# Mutating a minibinder against a Streptomyces TetR family regulator

The target is a TetR family transcriptional regulator from an unclassified Streptomyces.

Target sequence: MPEVLNSVLGVHYVFPSKELLLRAVHEDVVFERSRILQDAAGFAADLGSGMIEGARTACTKLIEPDPGQPLRQYELTVWALRAAGMAELARWQYERCIELLTAYWEQLAARAEVTLAVPTGVLARLQLAGADGCCWYLATRDLDRTVADRDAHIRHLVRYADPQPAG

Starting binder sequence: MDLEEVKRRLEKLSKSDNPVQRKLAKQVLKFIDDFNDDDDDNSFTSSLIEYVAYRLLRIIKRSQ

Structure prediction before any mutation:
């Protein structure tokens, strides 16, 4: 019995690893964004206005109170991509964001009673790429232009999705 | 919220009647100390440690 206790895989079970700690941080970010998008979806008049309103609400509730937040998220991602054994965490963080946006597209399309000609996963990935591009580049140089580009990108994605009445 | 305020709230939660909150708060305080004790602390900036600690505090407060 004492020798079995020496193989105690559970002894260090109470101390989170750096990976688990950082995974929990990202899960809190996803949870916060999901709640904001759910609130915005409840007031959307149509698919296009819902997508734009979701982005505006996220800026108001997340970026304005903490303008450094996106950069600290990118710092975590860059760190994970460069750290030995942490690349899977970086990929997981990205996939969670894609899942959140995929669900949001599906929710808004269902509420608007439309079907989409493009898979929601494709729309989510394109939206995330544009949003990250805006945060990394345009936001550091011109906020008004960045907001205009954000909205234009979203309108283009809605047009590309080609929503049609479900019925 | 700055790091000192986050640590103060974690210390309060480490004495909480909720055993899950106590355990998690103590673990986060230990990780904050570990990050600050590294000679190469530039791998995580002070701002990043503060951000990570703040996010974890929010999770603990959400725990039942």
């Amino acid at each position: 019995m004492p020798e079995v206790l020496n193989s105690v895989l559970g002894v260090h079970y109470v101390f989170p690893s750096k990976e688990l700690l950082l995974r929990a941080v990202h899960e809190d970010v996803v949870f916060e964004r999901s709640r904001i998008l759910q609130d915005a979806a409840g007031f959307a008049a149509d698919l296009g206005s819902g997508m734009i309103e979701g982005a505006r609400t996220a800026c108001t509730k997340l970026i304005e109170p903490d303008p450094g937040q996106p950069l600290r998220q990118y710092e975590l991602t860059v760190w994970a991509l460069r750290a030995a054994g942490m690349a899977e965490l970086a990929r997981w963080q990205y996939e969670r964001c894609i899942e959140l946006l995929t669900a949001y597209w599906e929710q808004l399309a269902a509420r608007a009673e439309v079907t989409l000609a493009v898979p929601t996963g494709v729309l989510a990935r394109l939206q995330l790429a544009g949003a990250d591009g805006c945060c990394w580049y345009l936001a550091t140089r011109d906020l008004d232009r960045t907001v205009a580009d954000r909205d234009a990108h979203i309108r283009h994605l809605v047009r590309y999705a080609d929503p049609q009445p479900a019925g | 919220m700055d790091l000192e305020e986050v640590k103060r709230r974690l210390e309060k939660l480490s004495k909480s009647d909720n055993p899950v909150q106590r355990k998690l708060a103590k673990q986060v305080l230990k990780f904050i100390d570990d990050f600050n004790d590294d000679d190469d602390d530039n791998s995580f900036t002070s701002s990043l440690i503060e951000y990570v600690a703040y996010r974890l505090l929010r999770i603990i407060k959400r725990s039942q």

However plausible they look, all structures and binding effects here are computed predictions, not measurements.

## Variant 1: p.Leu48Arg, p.Leu56Ile

Both mutations fall in binder helix 3, where Leu48 rests against target Glu75 and Leu76, and Leu56 against target Leu21 and Val25. By the model, this variant is less likely to bind than the starting design, which remains the reference.

Ile56 keeps the same partners, while Arg48 retains only target Leu76. Arginine may be too long or polar here, though the two mutations cannot be judged separately.

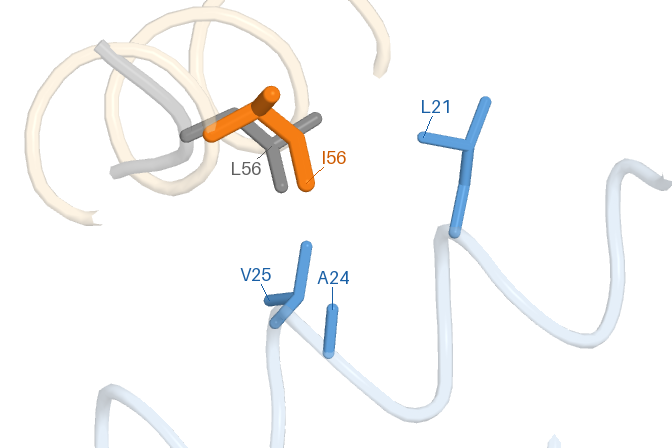
Binder p.Leu56Ile near target Leu21, Ala24 and Val25, with the old side chain gray, the new one orange and target residues blue. Dashes in these pictures mark polar contacts in a single prediction; some don't hold up in repeat predictions, and the text doesn't count them.

## Variant 2: p.Gln27Ala, p.Phe44Leu

Gln27, in binder helix 2, lies against target Phe15 and Pro16, while Phe44, in the following loop, meets target Leu22 and Trp79. The model finds the variant more likely to bind, so it becomes the reference.

Ala27 keeps both partners and Leu44 keeps Trp79. Binder Lys23 gains a hydrogen bond to the backbone of target His12. Smaller side chains may let helix 2 settle closer.

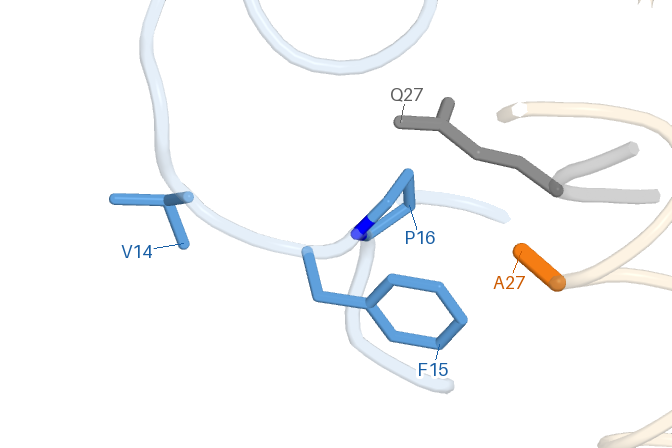
Binder p.Gln27Ala beside target Val14, Phe15 and Pro16.

## Variant 3: p.Ala27Leu, p.Leu56Phe

This variant enlarges binder Ala27, next to target Phe15 and Pro16, and binder Leu56, next to target Leu21 and Val25. Binding becomes less likely by the model.

Phe56 adds target Ala24, but Leu27 leaves its partners and the hydrogen bond from binder Lys23 disappears. The added bulk may displace helix 2.

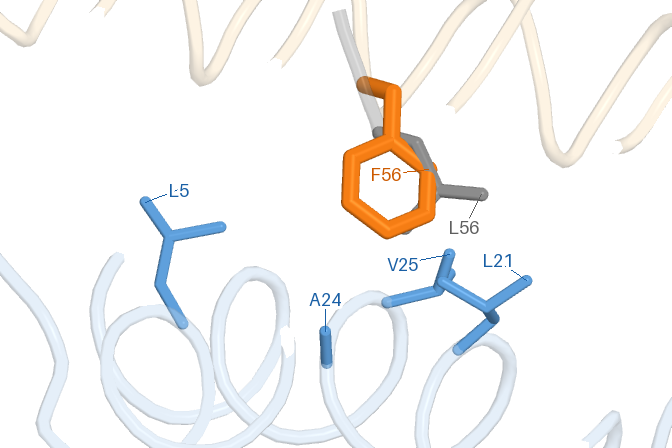
Binder p.Leu56Phe among target Leu5, Leu21, Ala24 and Val25.

## Variant 4: p.Val52Lys, p.Leu56Met, p.Ile59Trp

Along binder helix 3, Val52 touches target Leu22 and Leu76, Leu56 touches target Leu21 and Val25, and Ile59 touches target Ala24 and Asp28. The variant is predicted to be far less likely to bind.

The model cannot place it reliably, so its contacts are unknown. Burying a lysine among leucines is a plausible cost, as is accommodating a tryptophan.

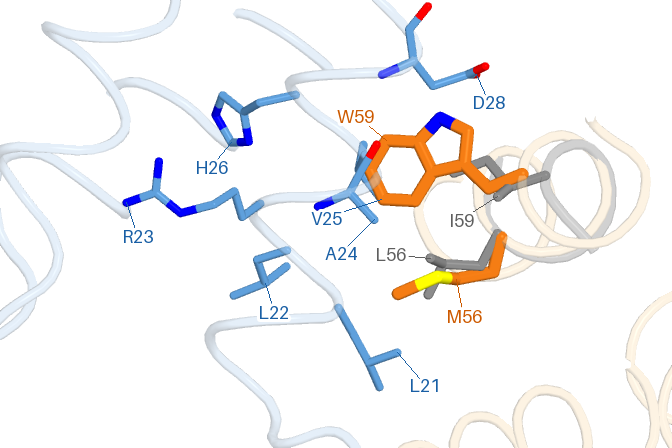
Binder p.Ile59Trp and p.Leu56Met, laid onto the reference pose, near target Leu21, Ala24, Val25 and Asp28.

## Variant 5: p.Leu44Phe, p.Thr45Asn

In the binder loop, Leu44, which leans on target Trp79, reverts to phenylalanine, and Thr45, which grazes target Glu75, becomes asparagine. The model rates this pair less likely to bind than the reference.

Phe44 adds target Leu22 and Leu76, yet binder Val20 loses target Leu9. A local gain may disturb the fit elsewhere.

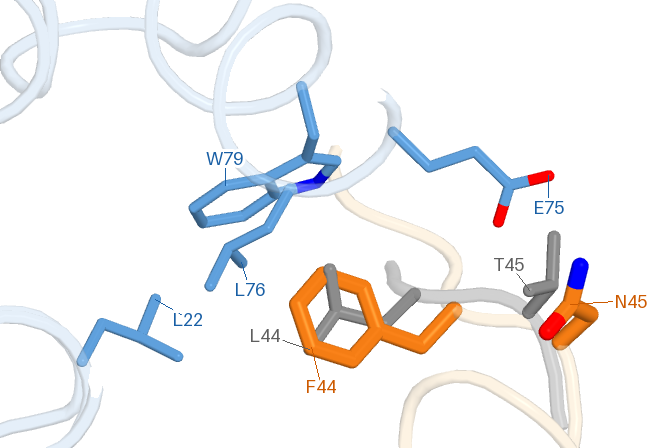
Binder p.Leu44Phe and p.Thr45Asn near target Leu22, Glu75, Leu76 and Trp79.

## Variant 6: p.Leu48Met, p.Tyr51Phe, p.Arg55Gln, p.Leu56Met

In binder helix 3, Tyr51 hydrogen-bonds to target Gln73, and Arg55 forms salt bridges with target Asp28 and Glu32. Leu48 adjoins target Glu75 and Leu76, and Leu56 target Leu21 and Val25. With these replaced, the binder is less likely to bind, by the model.

Met48 and Phe51 widen their packing, but phenylalanine lacks the hydroxyl and glutamine the charge. The hydrogen bond and salt bridges vanish, probably outweighing that gain.

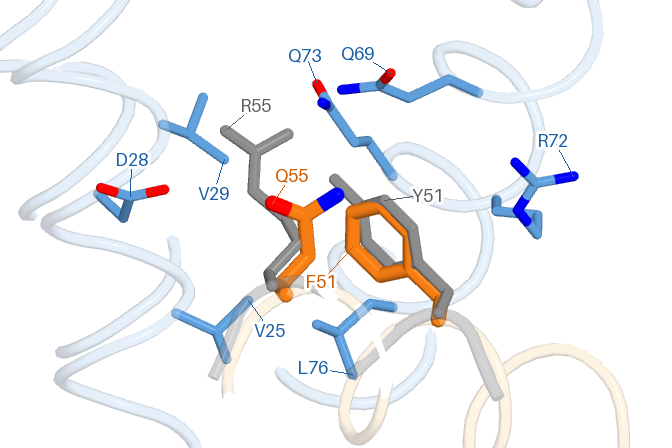
Binder p.Tyr51Phe and p.Arg55Gln near target Val25, Asp28, Gln69, Arg72 and Gln73.

## Variant 7: p.Ala27Asn, p.Arg58Gly

Binder Ala27 sits against target Phe15 and Pro16, and Arg58, in helix 3, pairs with target Glu32. The modelled likelihood of binding is about unchanged, and the reference stays.

Gly58 has no lasting partner, Asn27 only brushes the target, and helix 2 loses several contacts. The contacts do not explain this tolerance, but the Arg58 salt bridge seems dispensable.

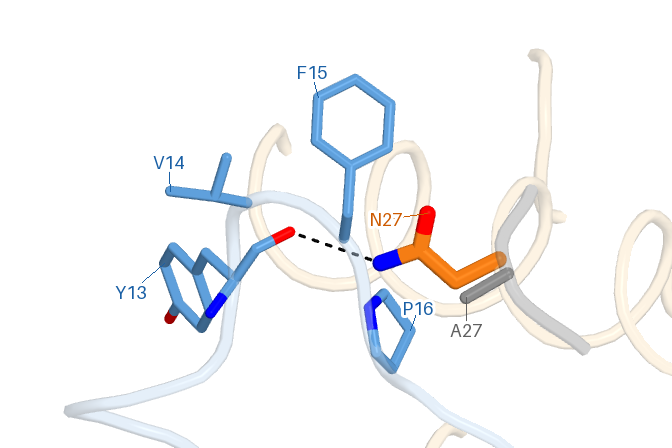
Binder p.Ala27Asn beside target Tyr13, Val14, Phe15 and Pro16.

## Variant 8: p.Lys23Arg, p.Leu48Val, p.Ser63Ile

Lys23, in binder helix 2, hydrogen-bonds to the backbone of target His12, Leu48 meets target Glu75 and Leu76, and Ser63, in the tail, has no regular partner. By the model this combination is more likely to bind, and it is the new reference.

Arg23 keeps the bond, Val48 lies against target Arg72 and Glu75, and Ile63 remains free. Binder Leu24, Phe35 and Leu44 gain target Pro16, Trp79 and Leu76, respectively. This suggests better overall seating, without crediting any single mutation.

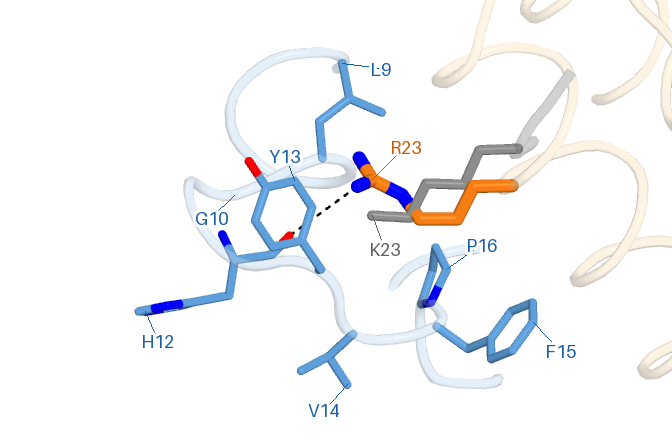
Binder p.Lys23Arg near target Leu9, His12, Tyr13 and Val14.

## Variant 9: p.Ala27Val, p.Val28Ala, p.Arg62Met

Binder Ala27 contacts target Phe15 and Pro16, its neighbor Val28 skims target Leu21, and Arg62, late in helix 3, pairs with target Asp28. The prediction is a variant less likely to bind.

Val27 loses Phe15, Ala28 falls out of contact, and Met62 trades the salt bridge for target Pro2. Lost charge pairing and a shifted helix 2 could both contribute.

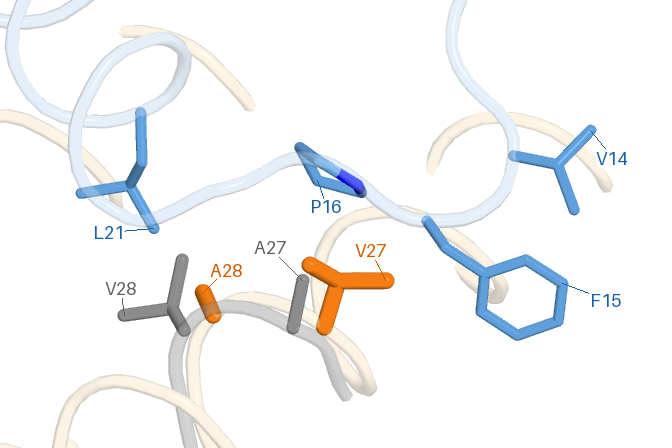
Binder p.Ala27Val and p.Val28Ala near target Val14, Phe15, Pro16 and Leu21.

## Variant 10: p.Phe31Met, p.Asn42Glu

Phe31, in binder helix 2, covers target Lys18, Leu21 and Leu22, while loop residue Asn42 bonds through its backbone to target Trp79. The model considers the variant about as likely to bind as the reference, and neither mutation is kept.

Met31 retains Lys18 and Leu21, so a flexible hydrophobic chain can apparently replace the ring. Glu42 preserves the backbone bond.

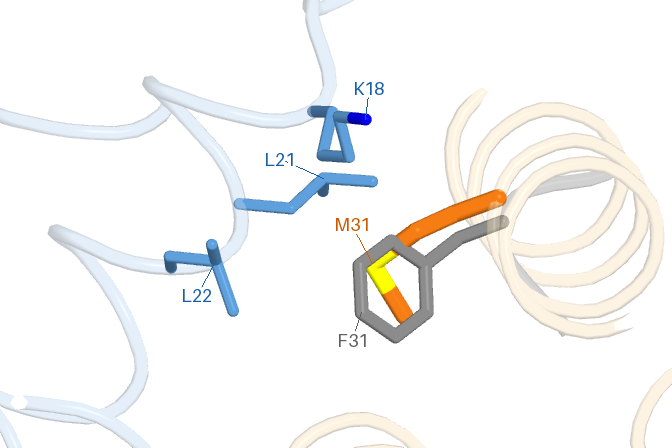
Binder p.Phe31Met against target Lys18, Leu21 and Leu22.

## Variant 11: p.Asn42Glu, p.Ser46Pro

Binder Asn42, bonded to target Trp79, again becomes glutamate, and Ser46, which has no stable target partner, becomes proline. Together they leave the design less likely to bind in the model.

The Trp79 bond survives and Pro46 stays free. Since variant 10 tolerates Glu42, suspicion falls on proline, whose rigid backbone may alter the start of helix 3.

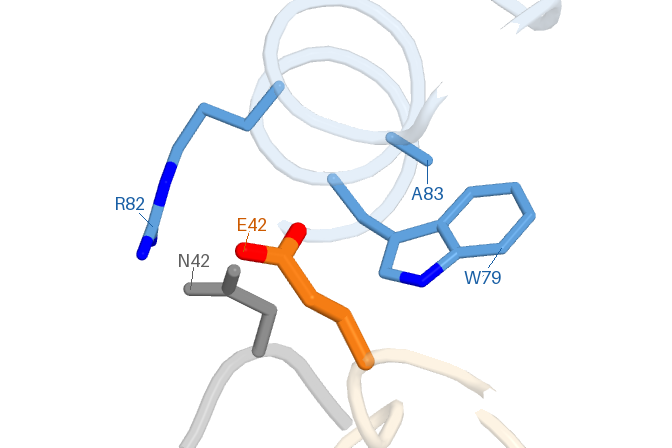
Binder p.Asn42Glu near target Trp79, Arg82 and Ala83, with the old binder laid onto the new pose.

## Variant 12: p.Arg23Lys, p.Phe35Tyr

In binder helix 2, Arg23 bonds to the backbone of target His12, and Phe35 touches target Lys18 and Trp79. This variant, the model predicts, is less likely to bind.

Lys23 loses the bond and Tyr35 loses Trp79. Lysine makes that bond in variant 2, so arginine may simply hold it more dependably.

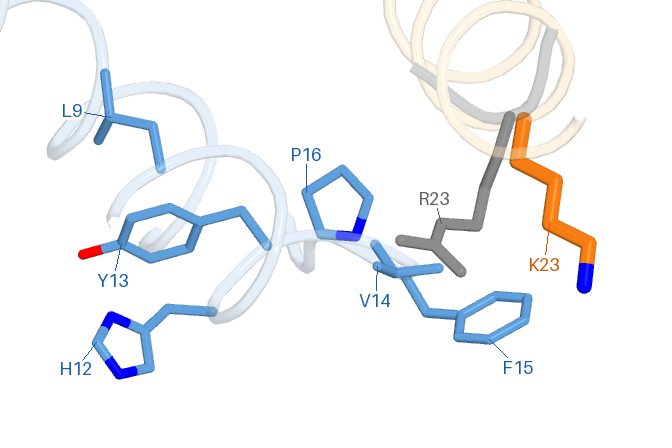
Binder p.Arg23Lys near target Leu9, His12, Tyr13 and Val14.

## Variant 13: p.Asn42Trp, p.Leu44Val

Both binder loop residues engage target Trp79, Asn42 through its backbone and Leu44 through its side chain, which also reaches target Leu76. Modelled binding is less likely after the change.

Trp42 lies against Trp79 without the hydrogen bond, and the shorter Val44 misses Leu76. The new aromatic contact seems a poor exchange.

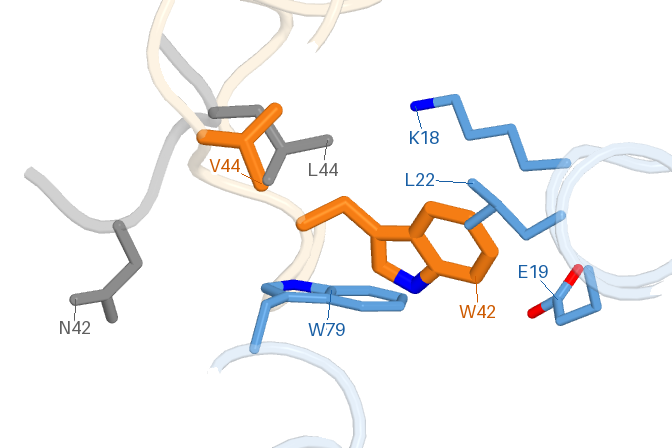
Binder p.Asn42Trp and p.Leu44Val near target Lys18, Leu22 and Trp79, with the old binder laid onto the new pose.

## Variant 14: p.Phe31Trp, p.Arg55Tyr, p.Arg58Glu

Binder Phe31 covers target Lys18, Leu21 and Leu22. Binder Arg55 pairs with target Asp28 and Glu32, and Arg58 lightly touches the latter. By the model, the variant is much less likely to bind.

Trp31 loses Leu22. Tyr55 keeps the packing against target Val25 and Val29 but forms no salt bridge, and Glu58 has no partner. Removing positive charge and adding negative charge beside an acidic patch is the likeliest cause.

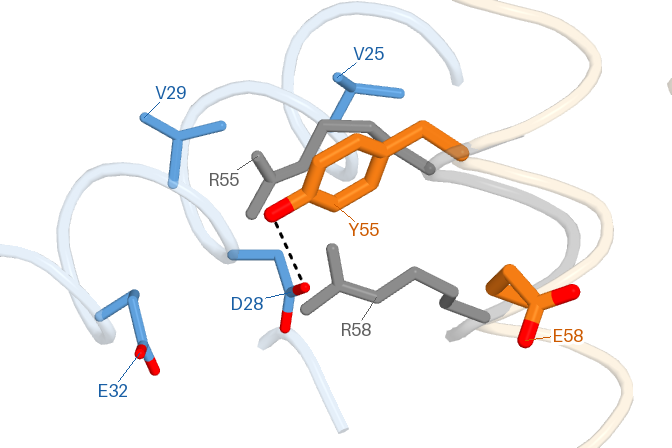
Binder p.Arg55Tyr and p.Arg58Glu near target Val25, Asp28, Val29 and Glu32.

## Variant 15: p.Val20Ala, p.Leu56Met

Val20, early in binder helix 2, meets target Leu9, while binder Leu56 meets target Leu21 and Val25. The result is less likely to bind, according to the model.

Ala20 no longer reaches Leu9, whereas Met56 keeps its partners. The lost hydrophobic contact or methionine's greater flexibility could be responsible.

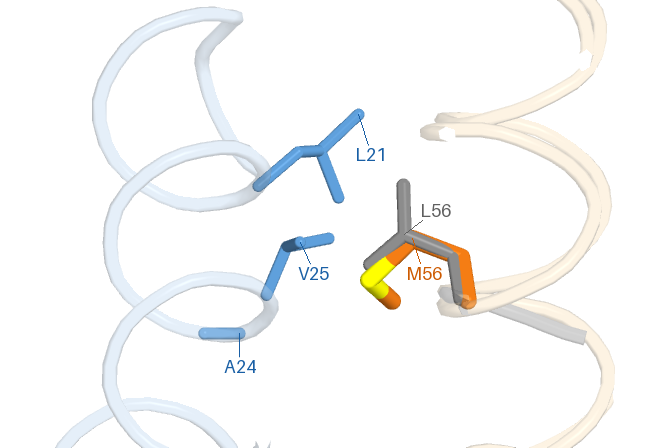
Binder p.Leu56Met against target Leu21, Ala24 and Val25.

## Variant 16: p.Phe35Leu, p.Leu44Pro, p.Val52Phe

Binder Phe35 contacts target Lys18 and Trp79, Leu44 contacts target Leu76 and Trp79, and Val52 contacts target Leu22. The model judges the variant less likely to bind.

Phe52 spreads onto target Leu21, Val25 and Leu76, but Leu35 only grazes Trp79 and Pro44 loses Leu76. The large ring may wedge neighboring contacts apart, or proline may strain the loop.

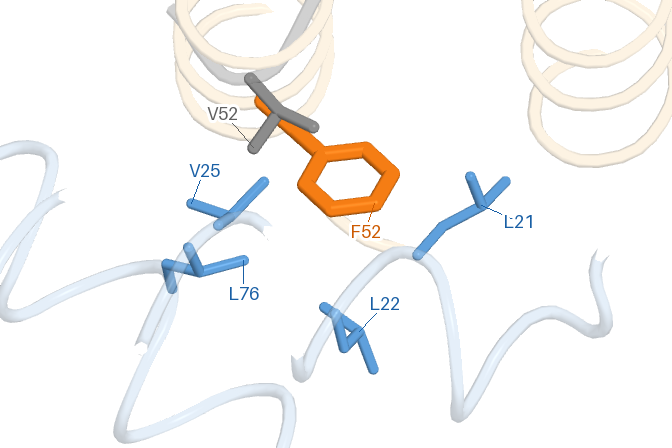
Binder p.Val52Phe among target Leu21, Leu22, Val25 and Leu76.

## Variant 17: p.Phe35Glu, p.Asp38Ser, p.Asn42Glu, p.Ser47Val

Around the binder loop, Phe35 touches target Lys18 and Trp79, Asp38 has no regular partner, Asn42 bonds to target Trp79, and Ser47 skims target Arg72. This design is more likely to bind by the model and takes over as the reference.

Glu35 forms a salt bridge with target Lys18, and Val47 nestles against target Arg72 and Glu75. Glu42 adds a backbone bond to target Lys18, touches target Ala83 and bonds to the backbone of target Ala84, while Ser38 stays free. Glu42 brings no gain in variants 10 and 11, so any benefit from it probably depends on its new neighbors.

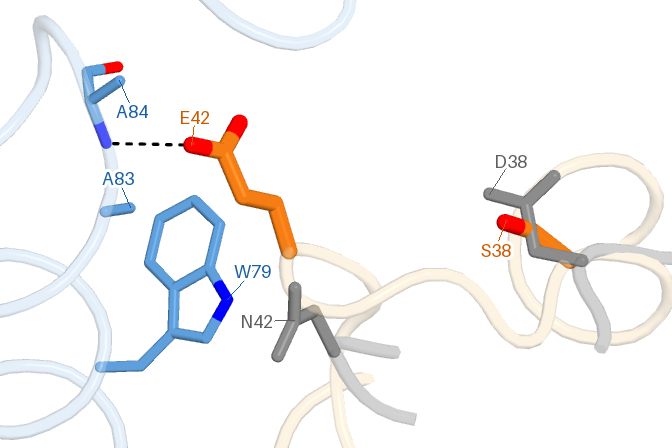
Binder p.Asn42Glu and p.Asp38Ser near target Trp79, Ala83 and Ala84, with the old binder laid onto the new pose.

## Variant 18: p.Ala27Met, p.Ser43His, p.Tyr51His, p.Ile59Val

Binder Ala27 adjoins target Phe15 and Pro16, and Ser43 brushes target Trp79. Binder Tyr51 spans target Gln69, Arg72, Gln73 and Leu76, and Ile59 meets target Pro2, Ala24 and Asp28. The substitutions make binding less likely in the model.

His51 keeps the Gln73 hydrogen bond but loses Leu76, Val59 retains only Asp28, and His43 makes only light contact. Met27 leaves its partners, and binder Arg23 loses its bond to target His12. Thinner packing and a crowded position 27 are plausible causes.

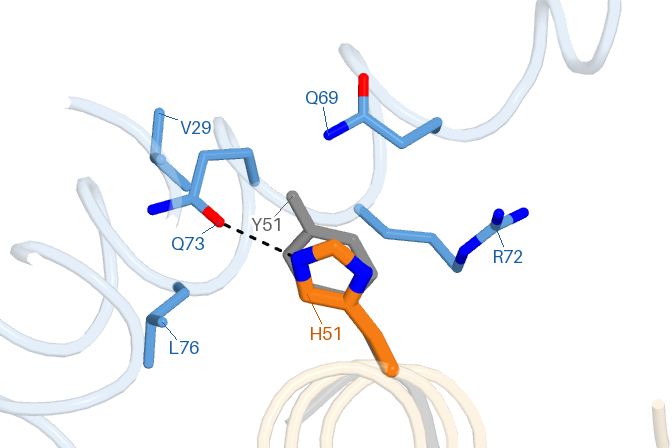
Binder p.Tyr51His near target Val29, Gln69, Arg72, Gln73 and Leu76.

## The final design

The best design is variant 17, which also carries the mutations of variants 2 and 8. The model is confident in its interface and finds it far more likely to bind than the starting design.

Final binder sequence: MDLEEVKRRLEKLSKSDNPVQRRLAKAVLKFIDDENDSDDDESLTSVVIEYVAYRLLRIIKRIQ

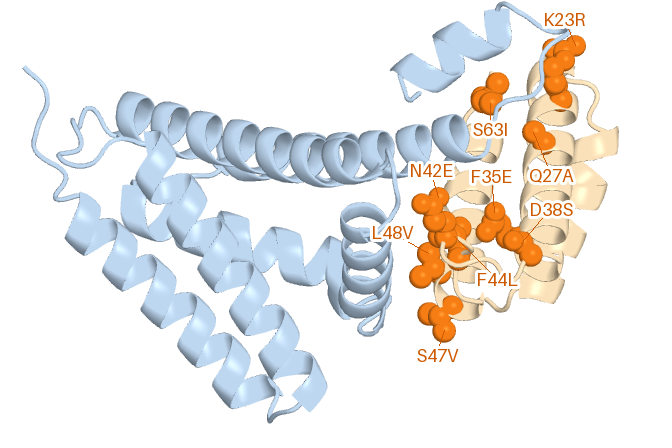
The final complex, with the target pale blue, the binder pale orange and side chains that differ from the start as orange spheres.

## What the target wants from a binder

Because mutations always come in groups, these preferences are inferences. The predictions favor medium-sized hydrophobic residues over target Leu21, Leu22, Val25 and Leu76, supplied by binder Val48, Val52 and Leu56, with Phe31 alongside (methionine is tolerated) and Ile59 against target Ala24. In helix 2, they favor Val20 and Leu24 by target Leu9, arginine at 23 for the backbone of target His12, and a small alanine at 27 against target Phe15 and Pro16.

They also favor complementary charges: binder Arg55 and Arg62 at the acidic patch of target Asp28 and Glu32, and binder Glu35 at target Lys18. Binder Arg58 appears to matter less. Binder Tyr51 offers both packing and a hydrogen bond to target Gln73, while Glu42, Leu44 and Val47 line the target from Arg72 to Ala84.

The predictions disfavor variants that remove the charge at binder position 55, put an acid at 58, place a positive residue at 48 or 52, enlarge 27 with a hydrophobic group, or add proline at 44 or 46. Extra contacts from a bigger side chain do not by themselves make predicted binding more likely.